Designing a minibinder for a Xenopus GIY-YIG domain-containing protein

The target is a GIY-YIG domain-containing protein from Xenopus laevis.

Target sequence: MFCYTRGRTLKDTLCPSDSQEKKEYRFMGKPKKGTFPCLNCICCASIVKGNTVSHPTKGTQIKLRHYTTCESKFVVYCLKCPCGLAYIGQTIRAVKDRIKEHRGNIRNFKMGTASDTSVSRHFHAEGHNVSQLKWLVLEQIKMPNRGGDMRKTLAQKEAYWIRKMNTMAPIGMNDHWSIIPFLGY

Starting binder: QSRREIFDILAWFLEQMKEQFRREMERLYRRRRGGNRAHIREFIRAYERHDRLTRELERRLKELRQ

A model of the two together, with the target as the first chain:
């Protein structure tokens, strides 16, 4: 027996204040962690929701410690493909801008060109569609009061996540890393 | 980030680089084409890049062990 009315979908439409109240509650400082849609970009629909991320091979749940959105800057992010591989990257820009670049490289992939990246090549080789790319923010770097090299810190955090999630090829989609952020101590 | 944390990360990446090198050399060996000079140059370039990167990384690991 199918008793689907728009009641379940209608809960949000019949009680818009309840829906807005839950959104405001989550926004207004309830300690929600994870990646949340900005509701203003193409990348929102592809967010992996939740306050944990699964380790790609071990399945263990890793708690996310930050509230972030598509517009968050200075982040370490994770891309996921349909076959379960992960890629770890970082950006100082709004993460949606970096995700759009990944999507463009997948959509316009051509061997040996600028659109040929470890991620886009994997999607091409496996026949994955760009719409199957999912993503989330793993960590956001906060500016220290006295300054500091946020780019260096961000690159170090990227390396930490690559190791923690074990995303170097062929187990994941990462194909290189940099020693430079670890020099000069 | 403590010196120990940096050591652990770099040691891990060193092992990843060794495994990636082994796989790249195996791939080049399997895909060799009889173009003797070009094929040999490909092996030499791969080895030299690996050698430079691993020496640099091993030097840094030794420094951090102090």
């Amino acid at each position: 027996m199918f008793c689907y009315t728009r009641g379940r979908t209608l809960k949000d439409t019949l009680c818009p204040s309840d829906s807005q109240e839950k959104k405001e509650y989550r926004f207004m400082g309830k300690p929600k962690k994870g990646t949340f849609p900005c509701l203003n970009c193409i990348c929102c629909a592809s967010i992996v929701k939740g306050n944990t991320v699964s380790h790609p091979t071990k399945g263990t749940q890793i708690k996310l410690r930050h509230y972030t959105t598509c517009e968050s800057k200075f982040v370490v992010y994770c891309l996921k493909c349909p076959c379960g591989l992960a890629y770890i990257g970082q950006t100082i820009r709004a993460v949606k801008d970096r995700i759009k670049e990944h999507r463009g490289n997948i959509r316009n992939f051509k061997m040996g060109t600028a659109s040929d990246t470890s991620v886009s090549r994997h999607f091409h080789a496996e026949g994955h569609n760009v719409s199957q790319l999912k993503w989330l923010v793993l960590e956001q770097i906060k500016m220290p009061n006295r300054g500091g090299d946020m780019r260096k810190t961000l690159a170090q955090k990227e390396a930490y996540w690559i190791r923690k999630m074990n995303t170097m090829a062929p187990i994941g989609m990462n194909d290189h890393w940099s020693i430079i952020p670890f020099l000069g101590y | 980030q403590s010196r120990r944390e940096i050591f652990d990360i770099l040691a891990w990446f060193l092992e990843q680089m060794k495994e990636q090198f082994r796989r790249e050399m195996e791939r080049l060996y399997r895909r060799r084409r009889g173009g003797n000079r070009a094929h040999i140059r490909e092996f030499i370039r791969a080895y030299e890049r690996h050698d430079r990167l691993t020496r640099e990384l091993e030097r840094r690991l030794k420094e951090l062990r102090q």

Every structure here, and every gain, loss or tie in binding, is a computational estimate rather than a measurement.

What is Leu10→Tyr, in the binder's first helix, likely to do to binding? Likely weaken it severely. Leu10 rests against the target's Trp177 and Phe182, and with tyrosine no reliable complex emerges. A larger, polar-tipped ring may fit poorly between these aromatics, so the starting design remains the current lead.

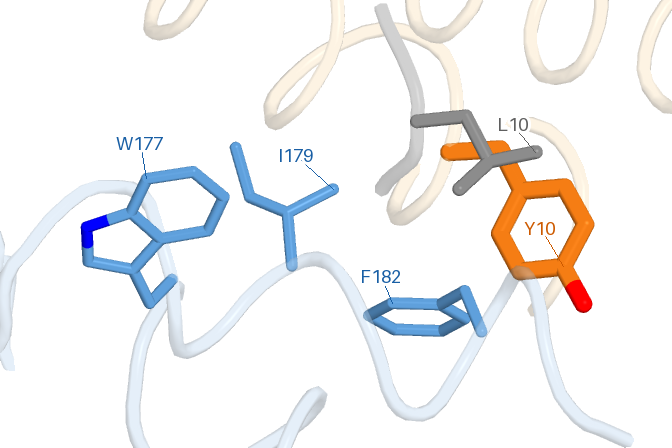
Leu10→Tyr, with the old side chain in gray, the new one in orange and the target's Trp177, Ile179 and Phe182 in blue. Only one of the repeated predictions is pictured each time, with dashes for its possible hydrogen bonds; the discussion ignores those that don't recur across predictions.

Is the binder predicted to be worse after Gln1→Tyr/Arg23→Glu/Arg60→His? Yes, much worse. In the lead, Gln1 grazes the target's Gln156, Arg23 lies against its Pro170, and Arg60, in the binder's second helix, hydrogen-bonds to the backbone of target Phe182. The variant has no dependable placement, and the blame can't be divided among the swaps.

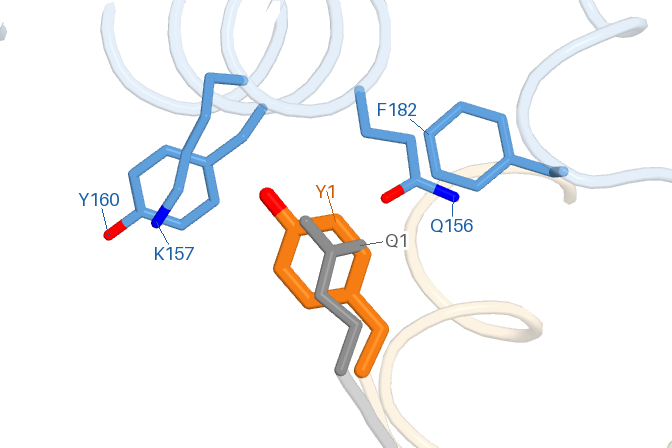
Gln1→Tyr near the target's Gln156, Lys157, Tyr160 and Phe182.

Does Ile9→His improve predicted binding? No, it makes it far worse, leaving no convincing bound arrangement. Ile9 sits against the target's Tyr160 and Phe182, a greasy spot that probably offers little to histidine's polar nitrogens.

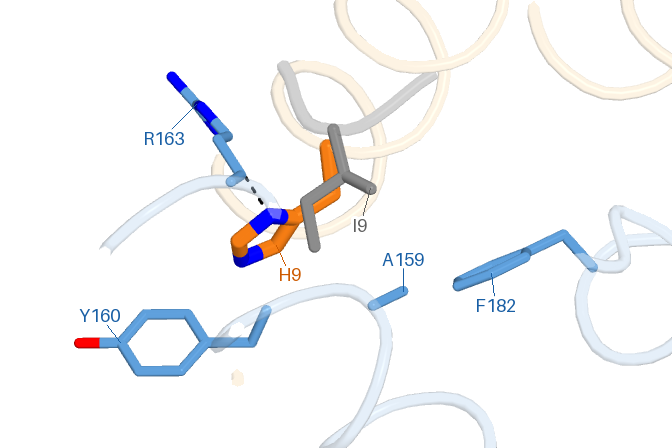
Ile9→His with the target's Ala159, Tyr160, Arg163 and Phe182.

Is the modelled effect of Trp12→Tyr enhancing, neutral or detrimental? Enhancing. From the first helix, tyrosine keeps tryptophan's contacts with the target's Ile162, Arg163, Asn166 and Met168, and adds a hydrogen bond to Asn166. A ring with a hydroxyl seems well suited to this partly polar patch. This design becomes the current lead.

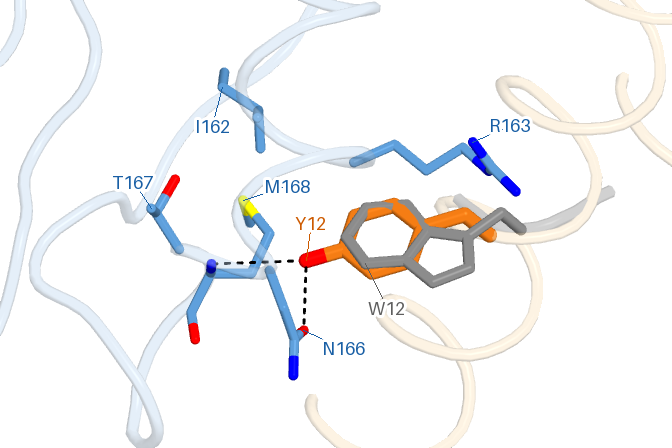
Trp12→Tyr among the target's Ile162, Arg163, Asn166 and Met168.

What should we expect from Leu10→Phe? Weaker predicted binding. Phenylalanine keeps the target's Phe182 but trades its Trp177 for Ile179, while the binder's Gln1 and Ile9 lose touch with target Gln156 and Ala159, respectively. Together with the tyrosine result, this suggests that a ring is the wrong shape here even without a hydroxyl.

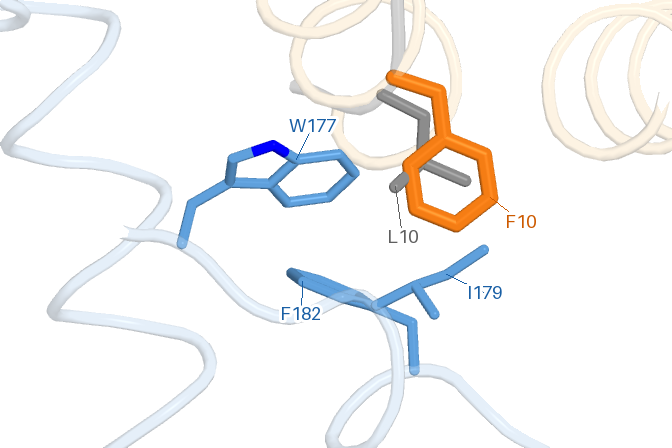
Leu10→Phe beside the target's Trp177, Ile179 and Phe182.

Does Ile9→Val/Arg23→Tyr/Arg60→Tyr leave a worse binder than the current lead? Yes, by prediction. Val9 still meets the target's Ala159, Tyr160 and Phe182, but Tyr23 gives up its Pro170. Arg60 only skims the target in this lead, whereas Tyr60 contacts target Ile179 and Leu183 and hydrogen-bonds to the Phe182 backbone. The added contacts evidently aren't enough, though no single swap can be blamed.

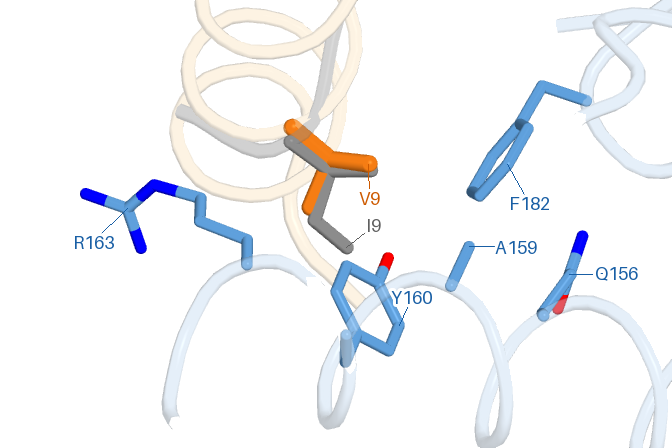
Ile9→Val with the target's Ala159, Tyr160 and Phe182.

Is Met17→Leu expected to improve binding? No, it's roughly neutral. The first helix loses Met17's contact with the target's Trp177, and Gln1 slips off target Gln156, but the binder's Arg23 gains a hydrogen bond to the backbone of target Ala169. These shifts may offset each other, and the lead keeps methionine.

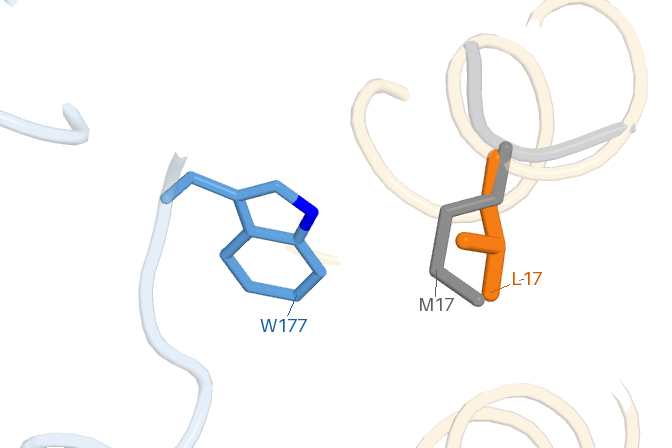
Met17→Leu next to the target's Trp177.

How does Tyr12→Asn/Met17→Thr/Arg23→Pro rate for predicted affinity? Strongly detrimental, with no trustworthy complex. The swaps remove the ring that lies by the target's Asn166, shorten the side chain reaching its Trp177, and put a helix-breaking proline opposite its Pro170. Any of these could contribute.

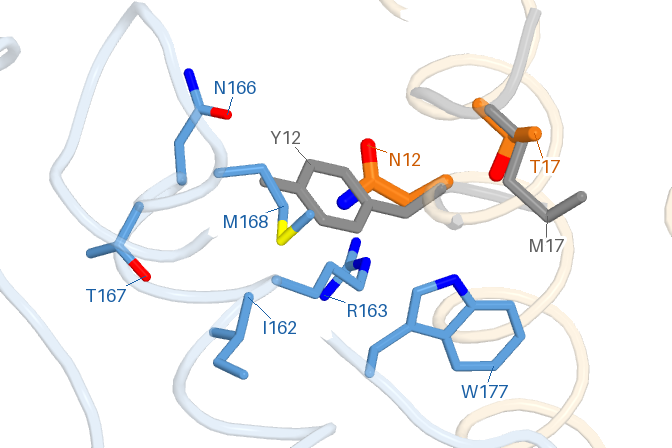
Tyr12→Asn/Met17→Thr laid onto the earlier design's pose, with the target's Ile162, Arg163, Asn166, Met168 and Trp177.

What is Phe13→Tyr/Arg23→Tyr/Arg60→His likely to do? Likely cut binding sharply, as the binder finds no clear position on the target. Phe13, in the first helix, nestles among the target's Ala159, Ile162, Met168 and Trp177, where burying a hydroxyl could be costly. But both other swaps have already appeared in losing combinations, so that is only one possible cause.

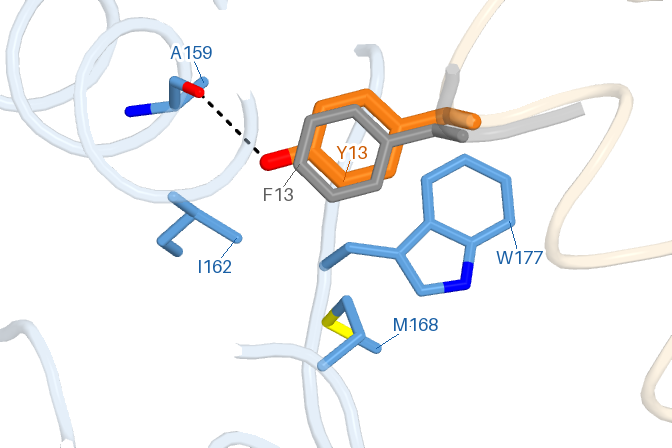
Phe13→Tyr among the target's Ala159, Ile162, Met168 and Trp177.

Is the binder expected to be worse after Glu5→Leu? No, about the same. Near the start of the first helix, leucine settles against the target's Tyr160, which glutamate only brushes, and the binder's Asp8 gains a hydrogen bond involving the backbone with target Arg163. The contacts don't explain the lack of benefit, and Glu5 stays.

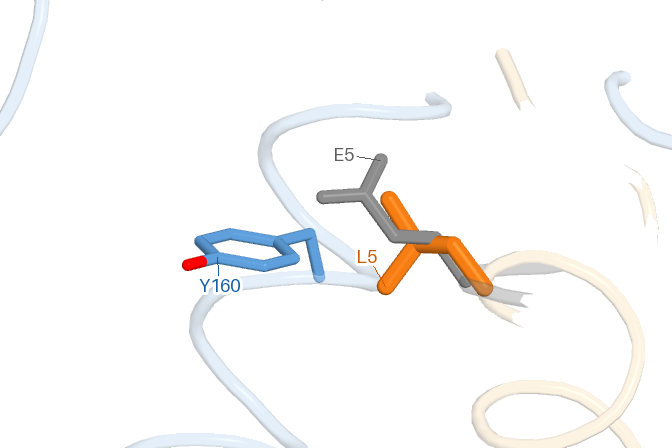
Glu5→Leu beside the target's Tyr160.

Does Asp8→Pro/Leu10→Arg/Leu57→Glu improve modelled binding? No, it makes it much worse, and no credible complex forms. Proline replaces a helical residue that touches the target's Arg163. Charges replace Leu10, against target Trp177 and Phe182, and the second helix's Leu57, against target Trp177 and Ile179. Helix distortion and buried charge are both plausible causes.

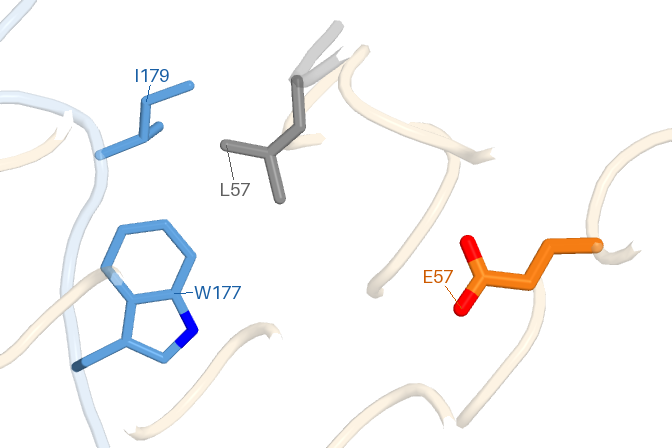
Leu57→Glu laid onto the earlier design's pose, near the target's Trp177 and Ile179.

Would the prediction class Met17→Phe as enhancing, neutral or detrimental? Detrimental. Phenylalanine touches the target's Trp177 as methionine does, but the binder's Leu10 loses its own contact with that residue. Since leucine is tolerated at position 17, the rigid ring may be crowding a more valuable interaction.

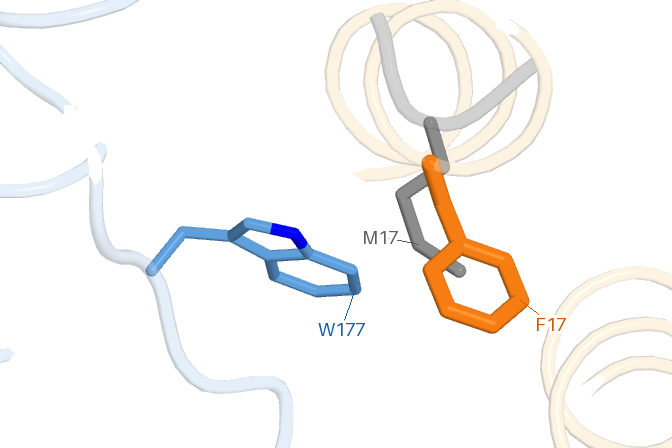
Met17→Phe against the target's Trp177.

What's the likely effect of Tyr12→Val/Phe13→Arg/Leu57→His? A large predicted loss of binding, with no reliable fit. Valine can't make Tyr12's side-chain hydrogen bond to the target's Asn166, and arginine and histidine bring polar groups to nonpolar sites around its Trp177. Their separate costs are unknown.

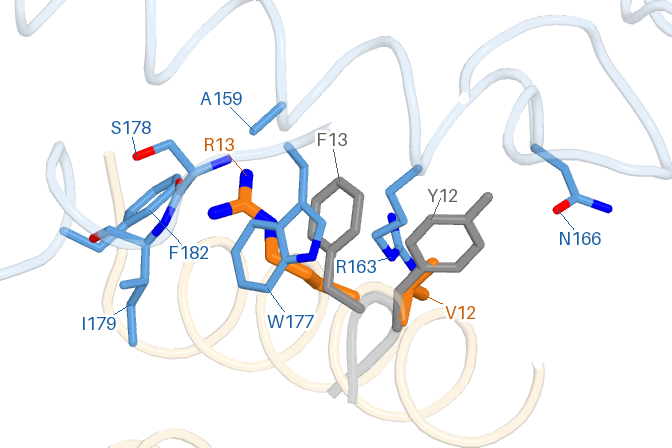
Tyr12→Val/Phe13→Arg laid onto the earlier design's pose, with the target's Ala159, Arg163, Asn166, Trp177 and Phe182.

Is Arg49→Glu/Leu57→Val/Arg60→Lys predicted to bind worse than the current lead? No, it is predicted to bind better. All three swaps lie in the second helix. Lys60 hydrogen-bonds to the backbone of the target's Phe182, which Arg60 only skims. Val57 keeps target Trp177 but releases Ile179, which the binder's Glu56 picks up. Position 49 has no lasting target contact either way. The hydrogen bond may help, though no swap is tested alone, and all three enter the current lead.

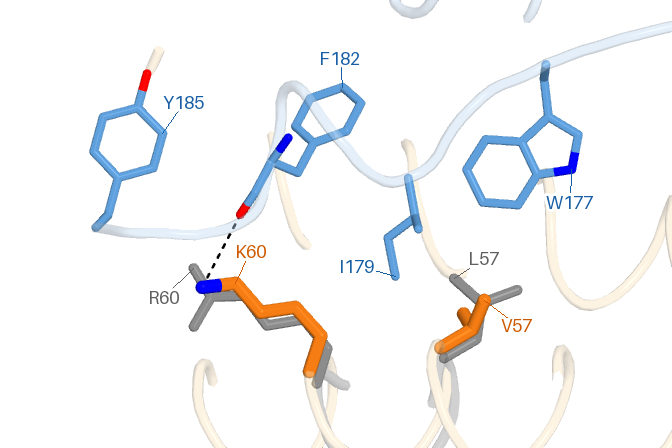
Leu57→Val/Arg60→Lys with the target's Trp177, Ile179, Phe182 and Tyr185.

Does Ile6→Gln/Ala46→Leu/Leu53→Thr improve predicted binding? Yes. Gln6, in the first helix, lies against the target's Phe182 just as isoleucine does, while positions 46 and 53 in the second helix make no stable target contact before or after. The contacts don't account for the gain. All three swaps carry forward into the current lead.

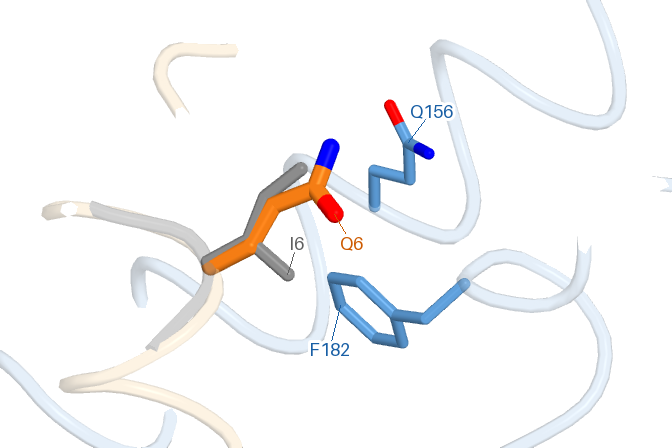
Ile6→Gln near the target's Gln156 and Phe182.

Where does Gln1→Asp/Glu5→Val/Lys60→Phe fall in predicted affinity? It is heavily detrimental. Asp1 loses glutamine's faint contact with the target's Gln156 and Lys157, and Val5 scarcely reaches the target's Tyr160, where Glu5 now rests. Phe60 lies against target Phe182 and Leu183 but forfeits the backbone hydrogen bond. Lost polar bonding and looser packing may both matter, and the lead is unchanged.

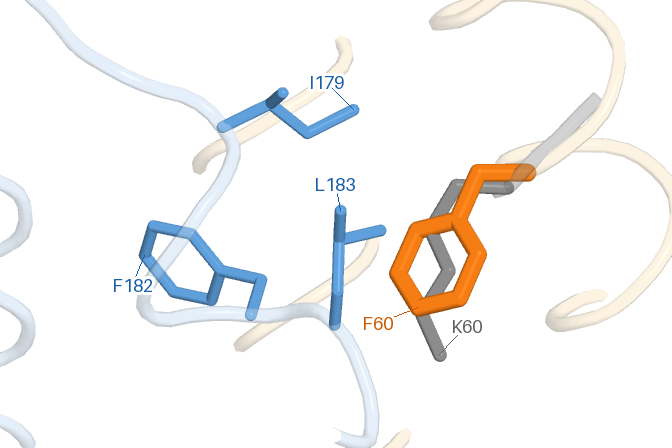
Lys60→Phe with the target's Ile179, Phe182 and Leu183.

The best design overall therefore carries Ile6→Gln/Trp12→Tyr/Ala46→Leu/Arg49→Glu/Leu53→Thr/Leu57→Val/Arg60→Lys. It is predicted to bind far better than the starting binder, with a confidently modelled interface.

Final binder: QSRREQFDILAYFLEQMKEQFRREMERLYRRRRGGNRAHIREFIRLYEEHDRTTREVERKLKELRQ

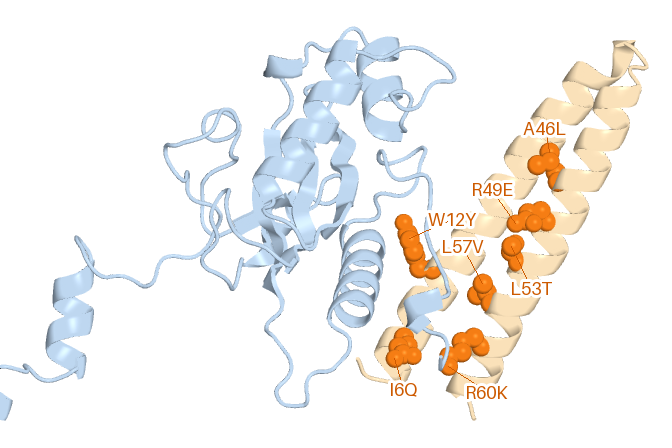
The whole final complex, with the target in pale blue, the binder in pale orange and the side chains that differ from the start as orange spheres.

For this target, the predictions favor a closely fitted nonpolar core on the binder's first helix. That means an aliphatic Ile9 against the target's Ala159, Tyr160 and Phe182, and Leu10 against its Trp177 and Phe182. The binder's Phe13 fills the space among target Ala159, Ile162, Met168 and Trp177, though it is never changed alone. Binder position 12 prefers tyrosine, which both packs and hydrogen-bonds to target Asn166, and is the only swap to help by itself. Position 17 accepts methionine or leucine, and position 6 tolerates a polar glutamine.

On the second helix, the predictions favor a modest nonpolar side chain at binder position 57, where valine touches both target Trp177 and Ile179 in the final model, and a lysine at 60 that reaches the target's Phe182 backbone. The binder's Arg23, against target Pro170, seems worth keeping too. All three preferences rest on combined swaps.

The predictions argue against aromatic rings at binder positions 10 and 17 and histidine at 9. Less directly, they also discourage charges in the core, prolines in the first helix, and adding contacts for their own sake.